# Variants of a minibinder against CutA

The target was the divalent-cation tolerance protein CutA from Bacillota.

Target sequence: MKYCMIEVAFGIKKEANKAVDELLNKRLVASCQILESNSIWNWKQKREQSKEYIVLMKTQFYLQNKIYNVIKNIHSYECFEFAVFELSSCNEDYLNWIESETNK

Starting binder sequence: HRETLERFLAEARASRSMAELARVFARAKRFVERNLPPSAYGSSSGWAGGAPPRAKGLYFLERVLAEPVDDPDPEDLDDVRAVVARLIRYIIAA

Computed backbone of the complex, before any changes:
């Protein structure tokens, strides 16, 4: 069984909160952390900056497509960052908890 | 078309309520749909035109602004204003 952390950035806090609530209610993620970020990028040769809300999710790897679809229906961006980080190592008690919270 | 879009941008930045933002957005959306080709402001395929991450579909923001809000959180208003302003700026630059 593979486990992952998934990272998504939102421009609107209410959307991050709604996504977290919906994902937990559907048992698609075991836990979430929401962090504020100062997101910085270039566009058309100009430096862009915005406050954003980064959601870090802990879940099983096979759930990523279902999670993506839930977030796509909430997110106000047409293209949003959705990054899956497979866990190469994690303590067994925590992995057991992720599995117990996310299916069956 | 640039001058009109820049006027909408200024109005969005000056908006002090979700209702004002919704009205500015509705007028900007109507103007864009009437006067620009669909490739200039979004498509169902999203990024076929090479739009950057965080650029956005006019239609998704319309959904956010259509929800009734009796007493909006000031932080939500700031967030939505910033996203609306950024969407308009990206359309101007497209």
């Amino acid at each position: 069984m593979k486990y992952c952390m998934i990272e998504v950035a939102f421009g609107i806090k209410k959307e991050a909160n709604k996504a977290v609530d919906e994902l937990l209610n559907k048992r698609l993620v075991a836990s979430c952390q929401i962090l504020e970020s100062n997101s910085i990028w270039n566009w058309k040769q100009k430096r862009e900056q915005s406050k954003e809300y980064i959601v870090l999710m802990k879940t099983q790897f096979y759930l990523q497509n279902k999670i993506y679809n839930v977030i796509k229906n909430i997110h106000s961006y047409e293209c949003f960052e959705f990054a899956v980080f497979e866990l190469s190592s994690c303590n067994e008690d925590y992995l057991n908890w992720i599995e117990s919270e996310t299916n069956k | 078309h640039r001058e009109t879009l820049e006027r909408f941008l200024a109005e969005a930045r000056a908006s002090r309520s979700m209702a004002e933002l919704a009205r500015v957005f509705a007028r900007a959306k109507r103007f864009v749909e009437r006067n620009l080709p669909p490739s200039a402001y979004g498509s169902s395929s999203g990024w076929a035109g090479g739009a950057p991450p965080r650029a956005k579909g006019l239609y998704f923001l319309e959904r956010v602004l259509a929800e009734p809000v009796d007493d909006p959180d000031p932080e939500d208003l700031d967030d939505v204003r910033a996203v609306v302003a950024r969407l308009i700026r990206y359309i101007i630059a497209a």

All structures and outcomes described here were computed, and none was measured in an experiment.

## Mutant 1: Glu75→Tyr and Tyr90→Ala

Glu75→Tyr and Tyr90→Ala, both in binder helix 4, were together predicted to impair binding relative to the template (the best design so far, here the starting sequence). Neither design had a reliable placement on the target, so contacts could not explain the decline. Both changes were discarded.

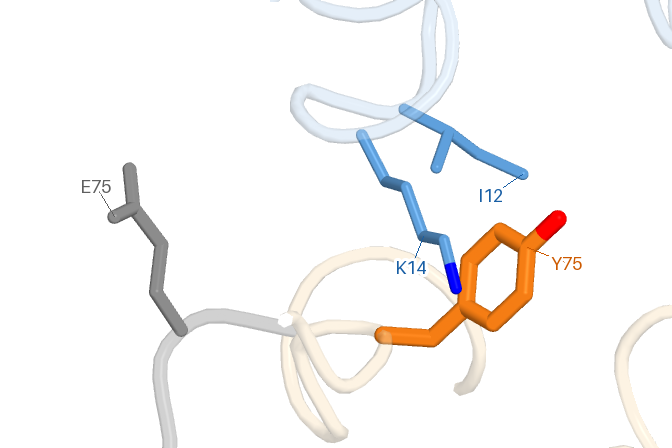
Glu75→Tyr near target Ile12 and Lys14, with the old binder laid onto the new pose (old side chain gray, new one orange, target residues blue). In every panel, a dashed line is a polar contact in that particular model; the discussion ignores those that don't recur across predictions.

## Mutant 2: Asp76→Leu

Asp76→Leu in helix 4 was predicted to be neutral. Exchanging a carboxylate for a hydrophobic side chain left the binding mode uncertain, and the template was retained.

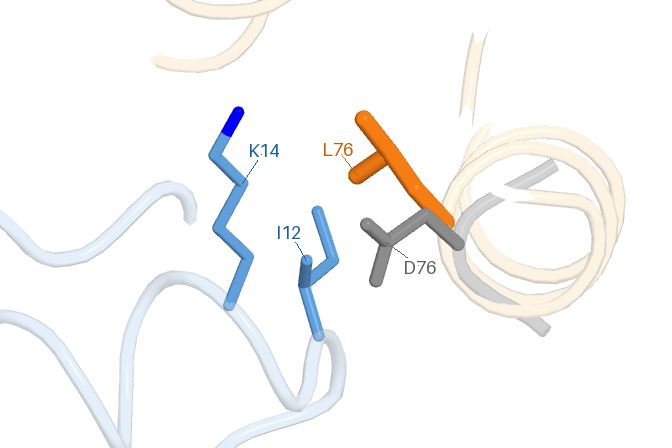
Asp76→Leu with target Ile12 and Lys14.

## Mutant 3: Glu75→Asp and Arg89→Leu

The combination of Glu75→Asp and Arg89→Leu was predicted to be deleterious and was dropped. It shortened an acidic side chain and removed a positive charge from helix 4, but no dependable model of the complex showed which mattered.

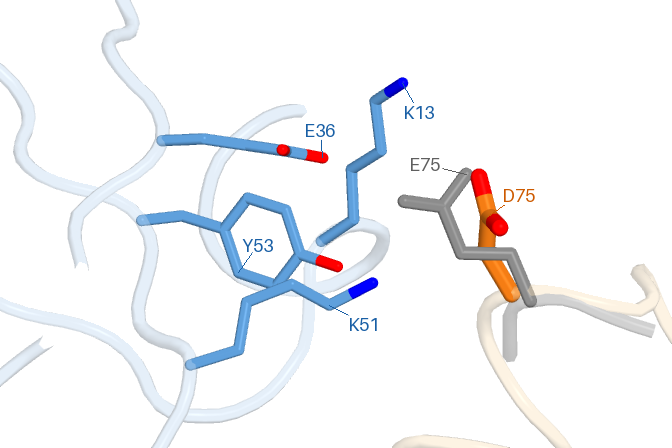
Glu75→Asp with target Lys13, Glu36, Lys51 and Tyr53.

## Mutant 4: Pro53→Phe and Arg86→Tyr

Pro53→Phe in a binder loop and Arg86→Tyr in helix 4 were jointly predicted to destabilize the complex. Aromatic rings replaced a rigid proline and a cationic arginine, but the interface remained too uncertain to interpret. The template stood.

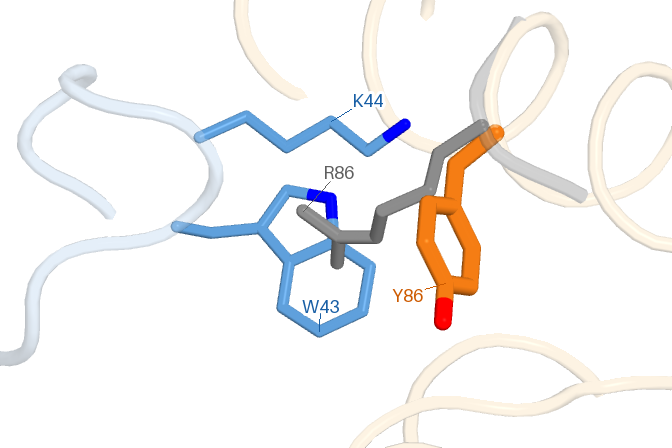
Arg86→Tyr near target Trp43 and Lys44, with the old binder laid onto the new pose.

## Mutant 5: Phe60→Ala

The predicted effect of Phe60→Ala was neutral. Removing this large ring from helix 3 did not settle where the binder sat, and the mutant was not adopted.

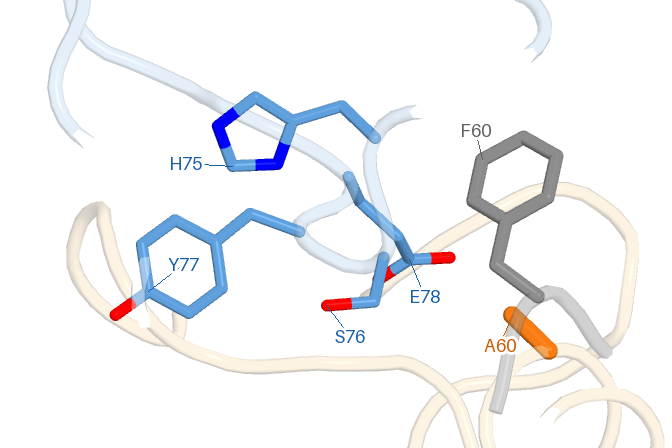
Phe60→Ala with target His75, Ser76, Tyr77 and Glu78.

## Mutant 6: Asp76→Gly

Asp76→Gly was predicted to leave binding about the same and was not kept. Aspartate, leucine and glycine thus fared alike at this helix 4 position, perhaps because there was no well-defined interface in which their chemistry could matter.

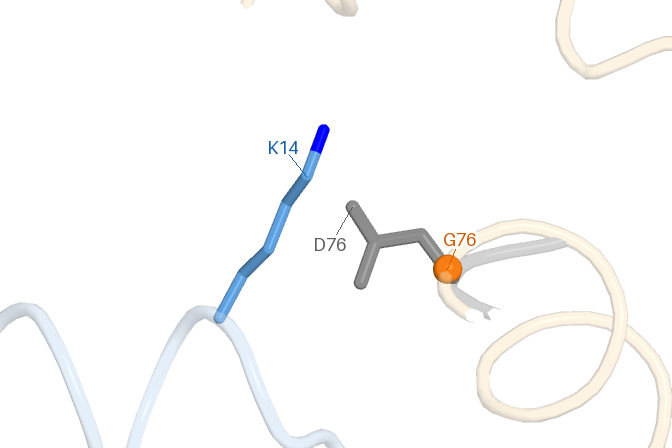
Asp76→Gly with target Lys14.

## Mutant 7: Arg86→His

Arg86→His in helix 4 was predicted to impair binding and was rejected. No trustworthy contacts were available. Histidine is shorter than arginine and mostly uncharged, so the position may have needed reach, positive charge or both.

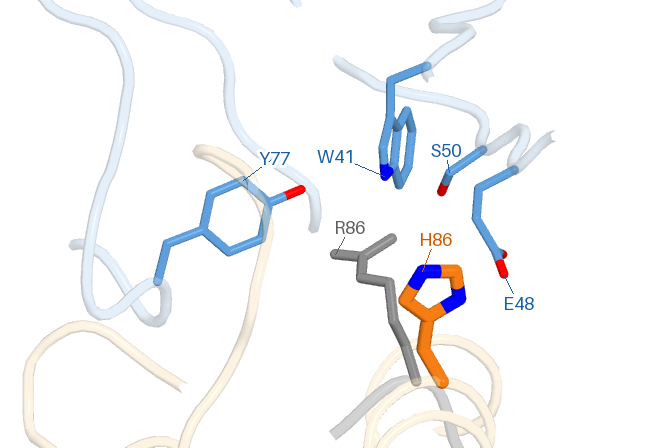
Arg86→His with target Trp41, Glu48, Ser50 and Tyr77.

## Mutant 8: Ser43→Tyr

In a binder loop, Ser43→Tyr was predicted to be neutral. The added ring brought no convincing binding mode, and the starting sequence remained the template.

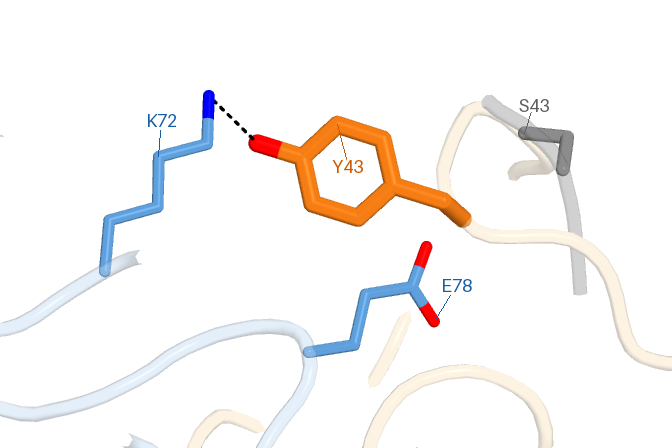
Ser43→Tyr with target Lys72 and Glu78.

## Mutant 9: Phe60→Ala and Pro68→Asn

Together, Phe60→Ala and Pro68→Asn in helix 3 were predicted to stabilize the complex, and this mutant became the template. The binder could now be placed with confidence: Ala60 grazed target Ser76, and Asn68 formed a hydrogen bond with target Lys14.

Because Phe60→Ala alone had been neutral, the gain appeared to require Pro68→Asn. Asparagine offers an amide that can accept a hydrogen bond from lysine, and removing proline may also have relieved strain in the helix. Whether Asn68 would have sufficed without Ala60 was not tested.

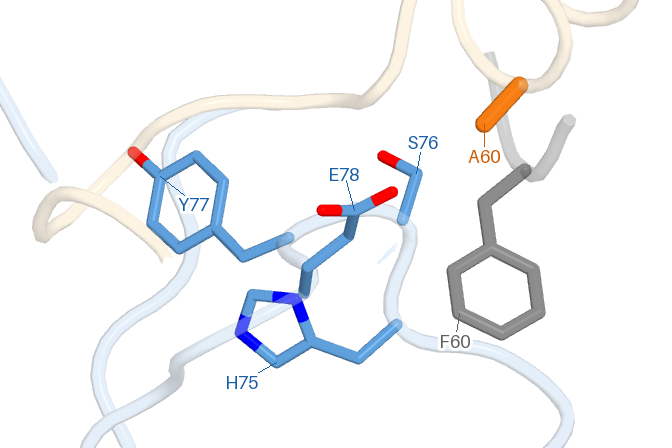
Phe60→Ala with target His75, Ser76, Tyr77 and Glu78.

## Mutant 10: Asp76→Leu

On the new template, Asp76→Leu was predicted to be beneficial and was carried forward. The aspartate had only brushed target Lys14, whereas the leucine packed against it, plausibly using the aliphatic part of the lysine. The gain came despite the loss of a salt bridge between binder Lys56 and target Glu15. The same change had been neutral in mutant 2, suggesting that its value depended on an established interface.

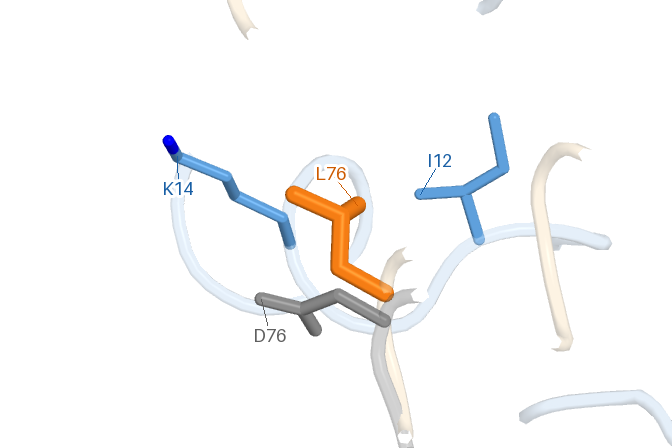
Asp76→Leu with target Ile12 and Lys14.

## Mutant 11: Arg54→Leu and Arg86→Glu

Arg54→Leu in a binder loop, combined with Arg86→Glu in helix 4, was predicted to be deleterious. In the template, Arg54 lay against target Trp41, Glu52 and Tyr77 and formed salt bridges with target Glu52 and Glu81. Binder Arg86 also rested on target Trp41 and hydrogen-bonded to target Ser50.

The mutant had no reliable placement and was discarded. Arginine probably suited this aromatic and acidic patch because its flat, cationic end can both lie on rings and pair with carboxylates. The separate cost of each change was not resolved.

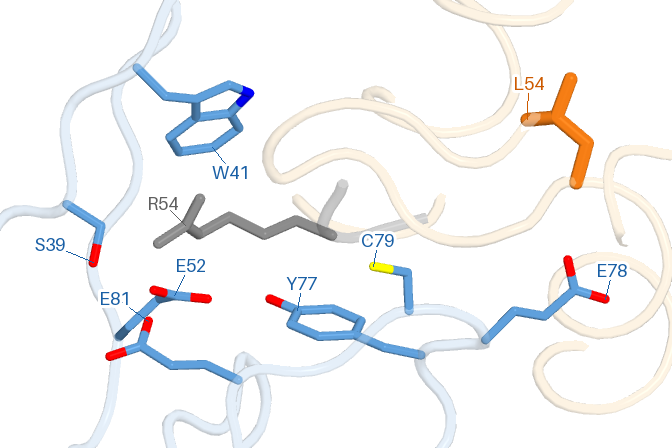
Arg54→Leu among target Trp41, Glu52, Tyr77 and Glu81, with the mutant laid onto the earlier design's pose.

## Mutant 12: Glu75→Gln

Glu75→Gln in helix 4 was predicted to be neutral, leaving the template in place. The glutamate had formed a salt bridge with target Lys13 but also sat near the like charge of target Glu36. Glutamine made only glancing contact with these residues and target Tyr53, while binder Ala93 gained packing against target Lys44. Losing an attraction and a repulsion together may have balanced out.

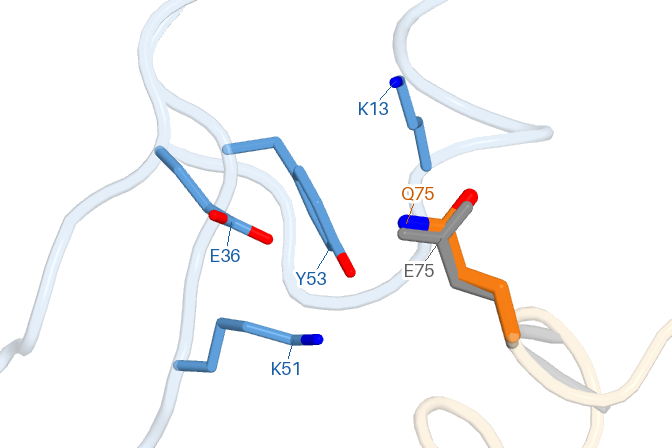
Glu75→Gln with target Lys13, Glu36, Lys51 and Tyr53.

## Mutant 13: Arg89→His

No appreciable effect on binding was predicted for Arg89→His in helix 4. A salt bridge with target Glu48 gave way to a hydrogen bond with the same residue, suggesting that a polar partner was enough there. The template kept its arginine.

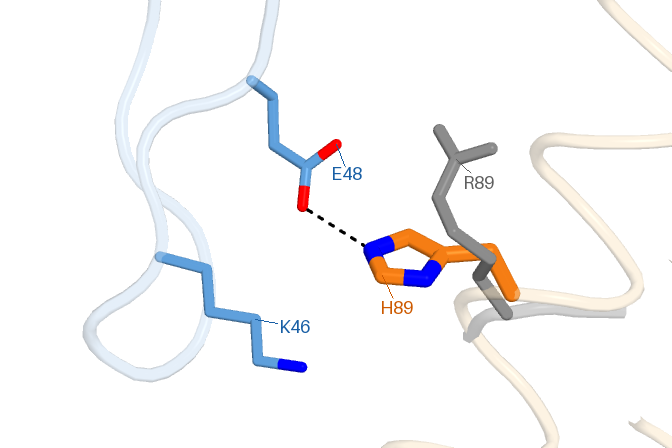
Arg89→His with target Lys46 and Glu48.

## Mutant 14: Asp79→Thr

Asp79→Thr in helix 4 was predicted to impair binding severely. The aspartate had packed against target Ile12 and Tyr53 and hydrogen-bonded to both Tyr53 and the backbone of target Lys13. With threonine the binding mode became uncertain, and the change was rejected. A carboxylate can accept hydrogen bonds from several directions, an arrangement that the shorter, β-branched threonine probably could not reproduce.

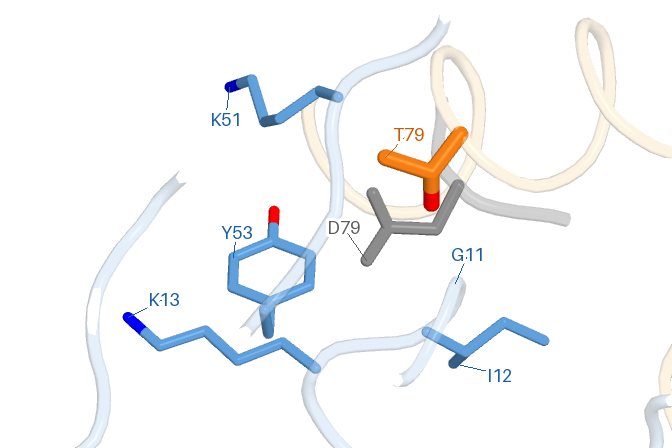
Asp79→Thr with target Gly11, Ile12, Lys13, Lys51 and Tyr53.

## Mutant 15: Lys56→Asn

The loop change Lys56→Asn was predicted to improve binding and entered the template. Lysine had packed against target Ser76 and hydrogen-bonded to it. Asparagine also hydrogen-bonded to that serine, now engaging its backbone as well, and lay against target Tyr77. Elsewhere, binder Ala93 gained packing on target Trp43. The compact amide may have fitted this target loop better than a long lysine that had already lost its salt bridge.

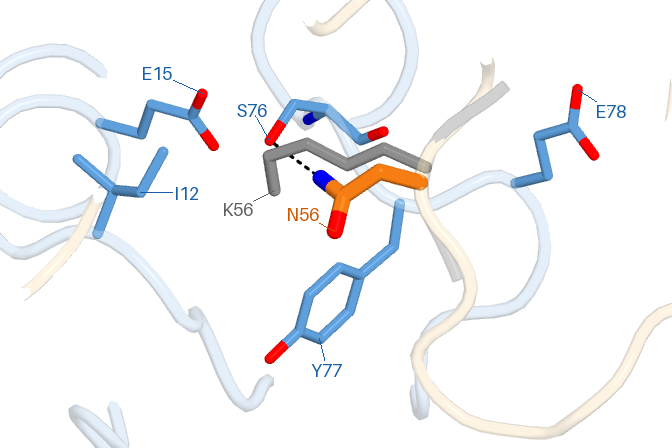
Lys56→Asn with target Ile12, Glu15, Ser76, Tyr77 and Glu78.

## Mutant 16: Asn56→Pro and Leu76→Met

Asn56→Pro in the loop and Leu76→Met in helix 4 were jointly predicted to stabilize the complex, and both were carried forward. Proline gave up the asparagine's hydrogen bonds and only skimmed target Ser76, Tyr77 and Glu78, but the backbone of neighboring binder Gly57 gained a hydrogen bond to that of target Ser76. Methionine preserved the packing on target Lys14 and extended it to target Ile12. Binder Val80 also came to rest on that isoleucine, and binder Glu75 gained a salt bridge with target Lys51.

Proline may have held the loop in a shape suited to backbone pairing, while the flexible methionine may have covered more nonpolar surface. This mutant did not separate the two effects.

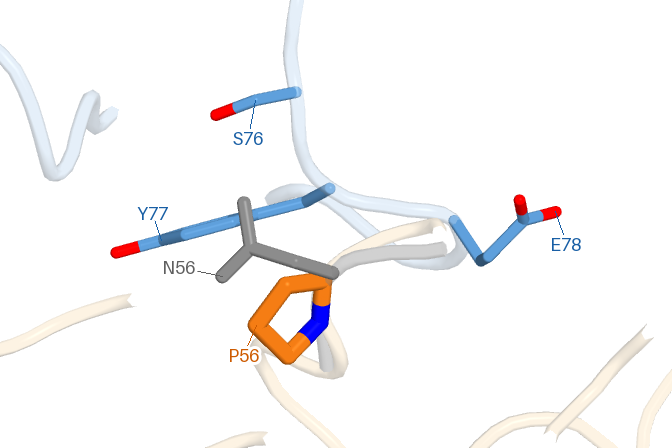
Asn56→Pro with target Ser76, Tyr77 and Glu78.

## Mutant 17: Phe25→His and Met76→Leu

Phe25→His in helix 2, paired with Met76→Leu in helix 4, was predicted to be neutral and was not adopted. Neither residue at binder position 25 made persistent contact with the target. Leu76 still packed on target Lys14 but no longer on target Ile12. This hinted that Pro56 mattered more than Met76 in mutant 16, although the accompanying change at position 25 prevented a clean comparison.

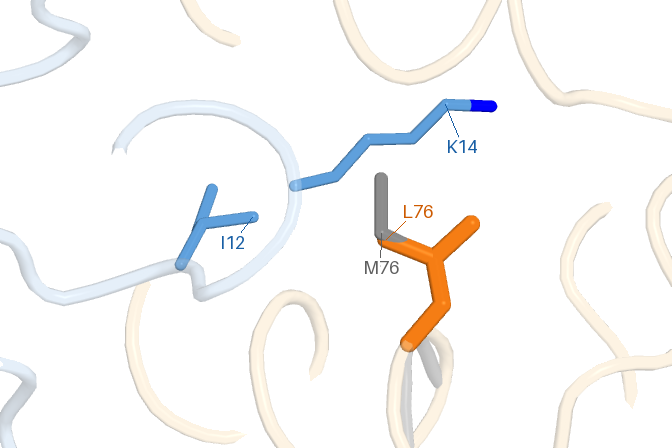
Met76→Leu with target Ile12 and Lys14.

## Final design

Mutant 16 was the best design overall and was predicted to bind far better than the starting sequence. It differed from the start by Lys56→Pro, Phe60→Ala, Pro68→Asn and Asp76→Met.

Final binder sequence: HRETLERFLAEARASRSMAELARVFARAKRFVERNLPPSAYGSSSGWAGGAPPRAPGLYALERVLAENVDDPDPEMLDDVRAVVARLIRYIIAA

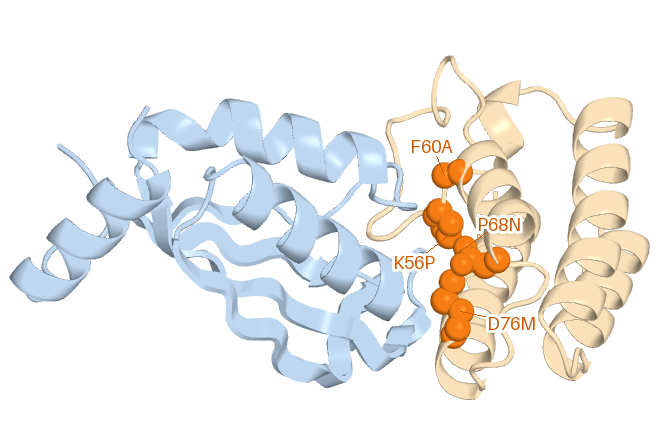
The whole final complex, with the target pale blue, the binder pale orange and the side chains that differ from the start as orange spheres.

## What the predictions favored against CutA

The modelled interface rested mainly on a binder loop and helix 4. In the loop, the predictions favored keeping Arg54 against target Trp41 and Tyr77, paired with target Glu52 and Glu81. Binder Pro52 and Pro53 covered target Trp43, while the backbones of binder Arg54, Ala55 and Gly57 bonded to those of target Cys79, Glu78 and Ser76, respectively. At binder position 56, asparagine was preferred to lysine, and the best design carried proline.

In helix 4, the predictions favored aspartate at position 79, for target Tyr53 and the Lys13 backbone, and arginine at position 86, against target Trp41. Once the binder was seated, position 76 was best served by leucine or methionine against target Lys14. Binder Val80 and Val83 added nonpolar packing, and binder Tyr90 and Ala93 lay on target Trp43. In helix 3, the favored pair was a small Ala60 with a polar Asn68 reaching target Lys14. Binder positions 75 and 89 were more permissive, accepting glutamine and histidine, respectively.

The clearest change to avoid was Asp79→Thr. Every mutant that replaced binder Arg86 was also predicted to impair binding. Losses of binder Pro53, Arg54 and Tyr90, and the Glu75→Asp and Arg89→Leu changes, appeared only in unfavorable double mutants, so the predictions argued against them less directly.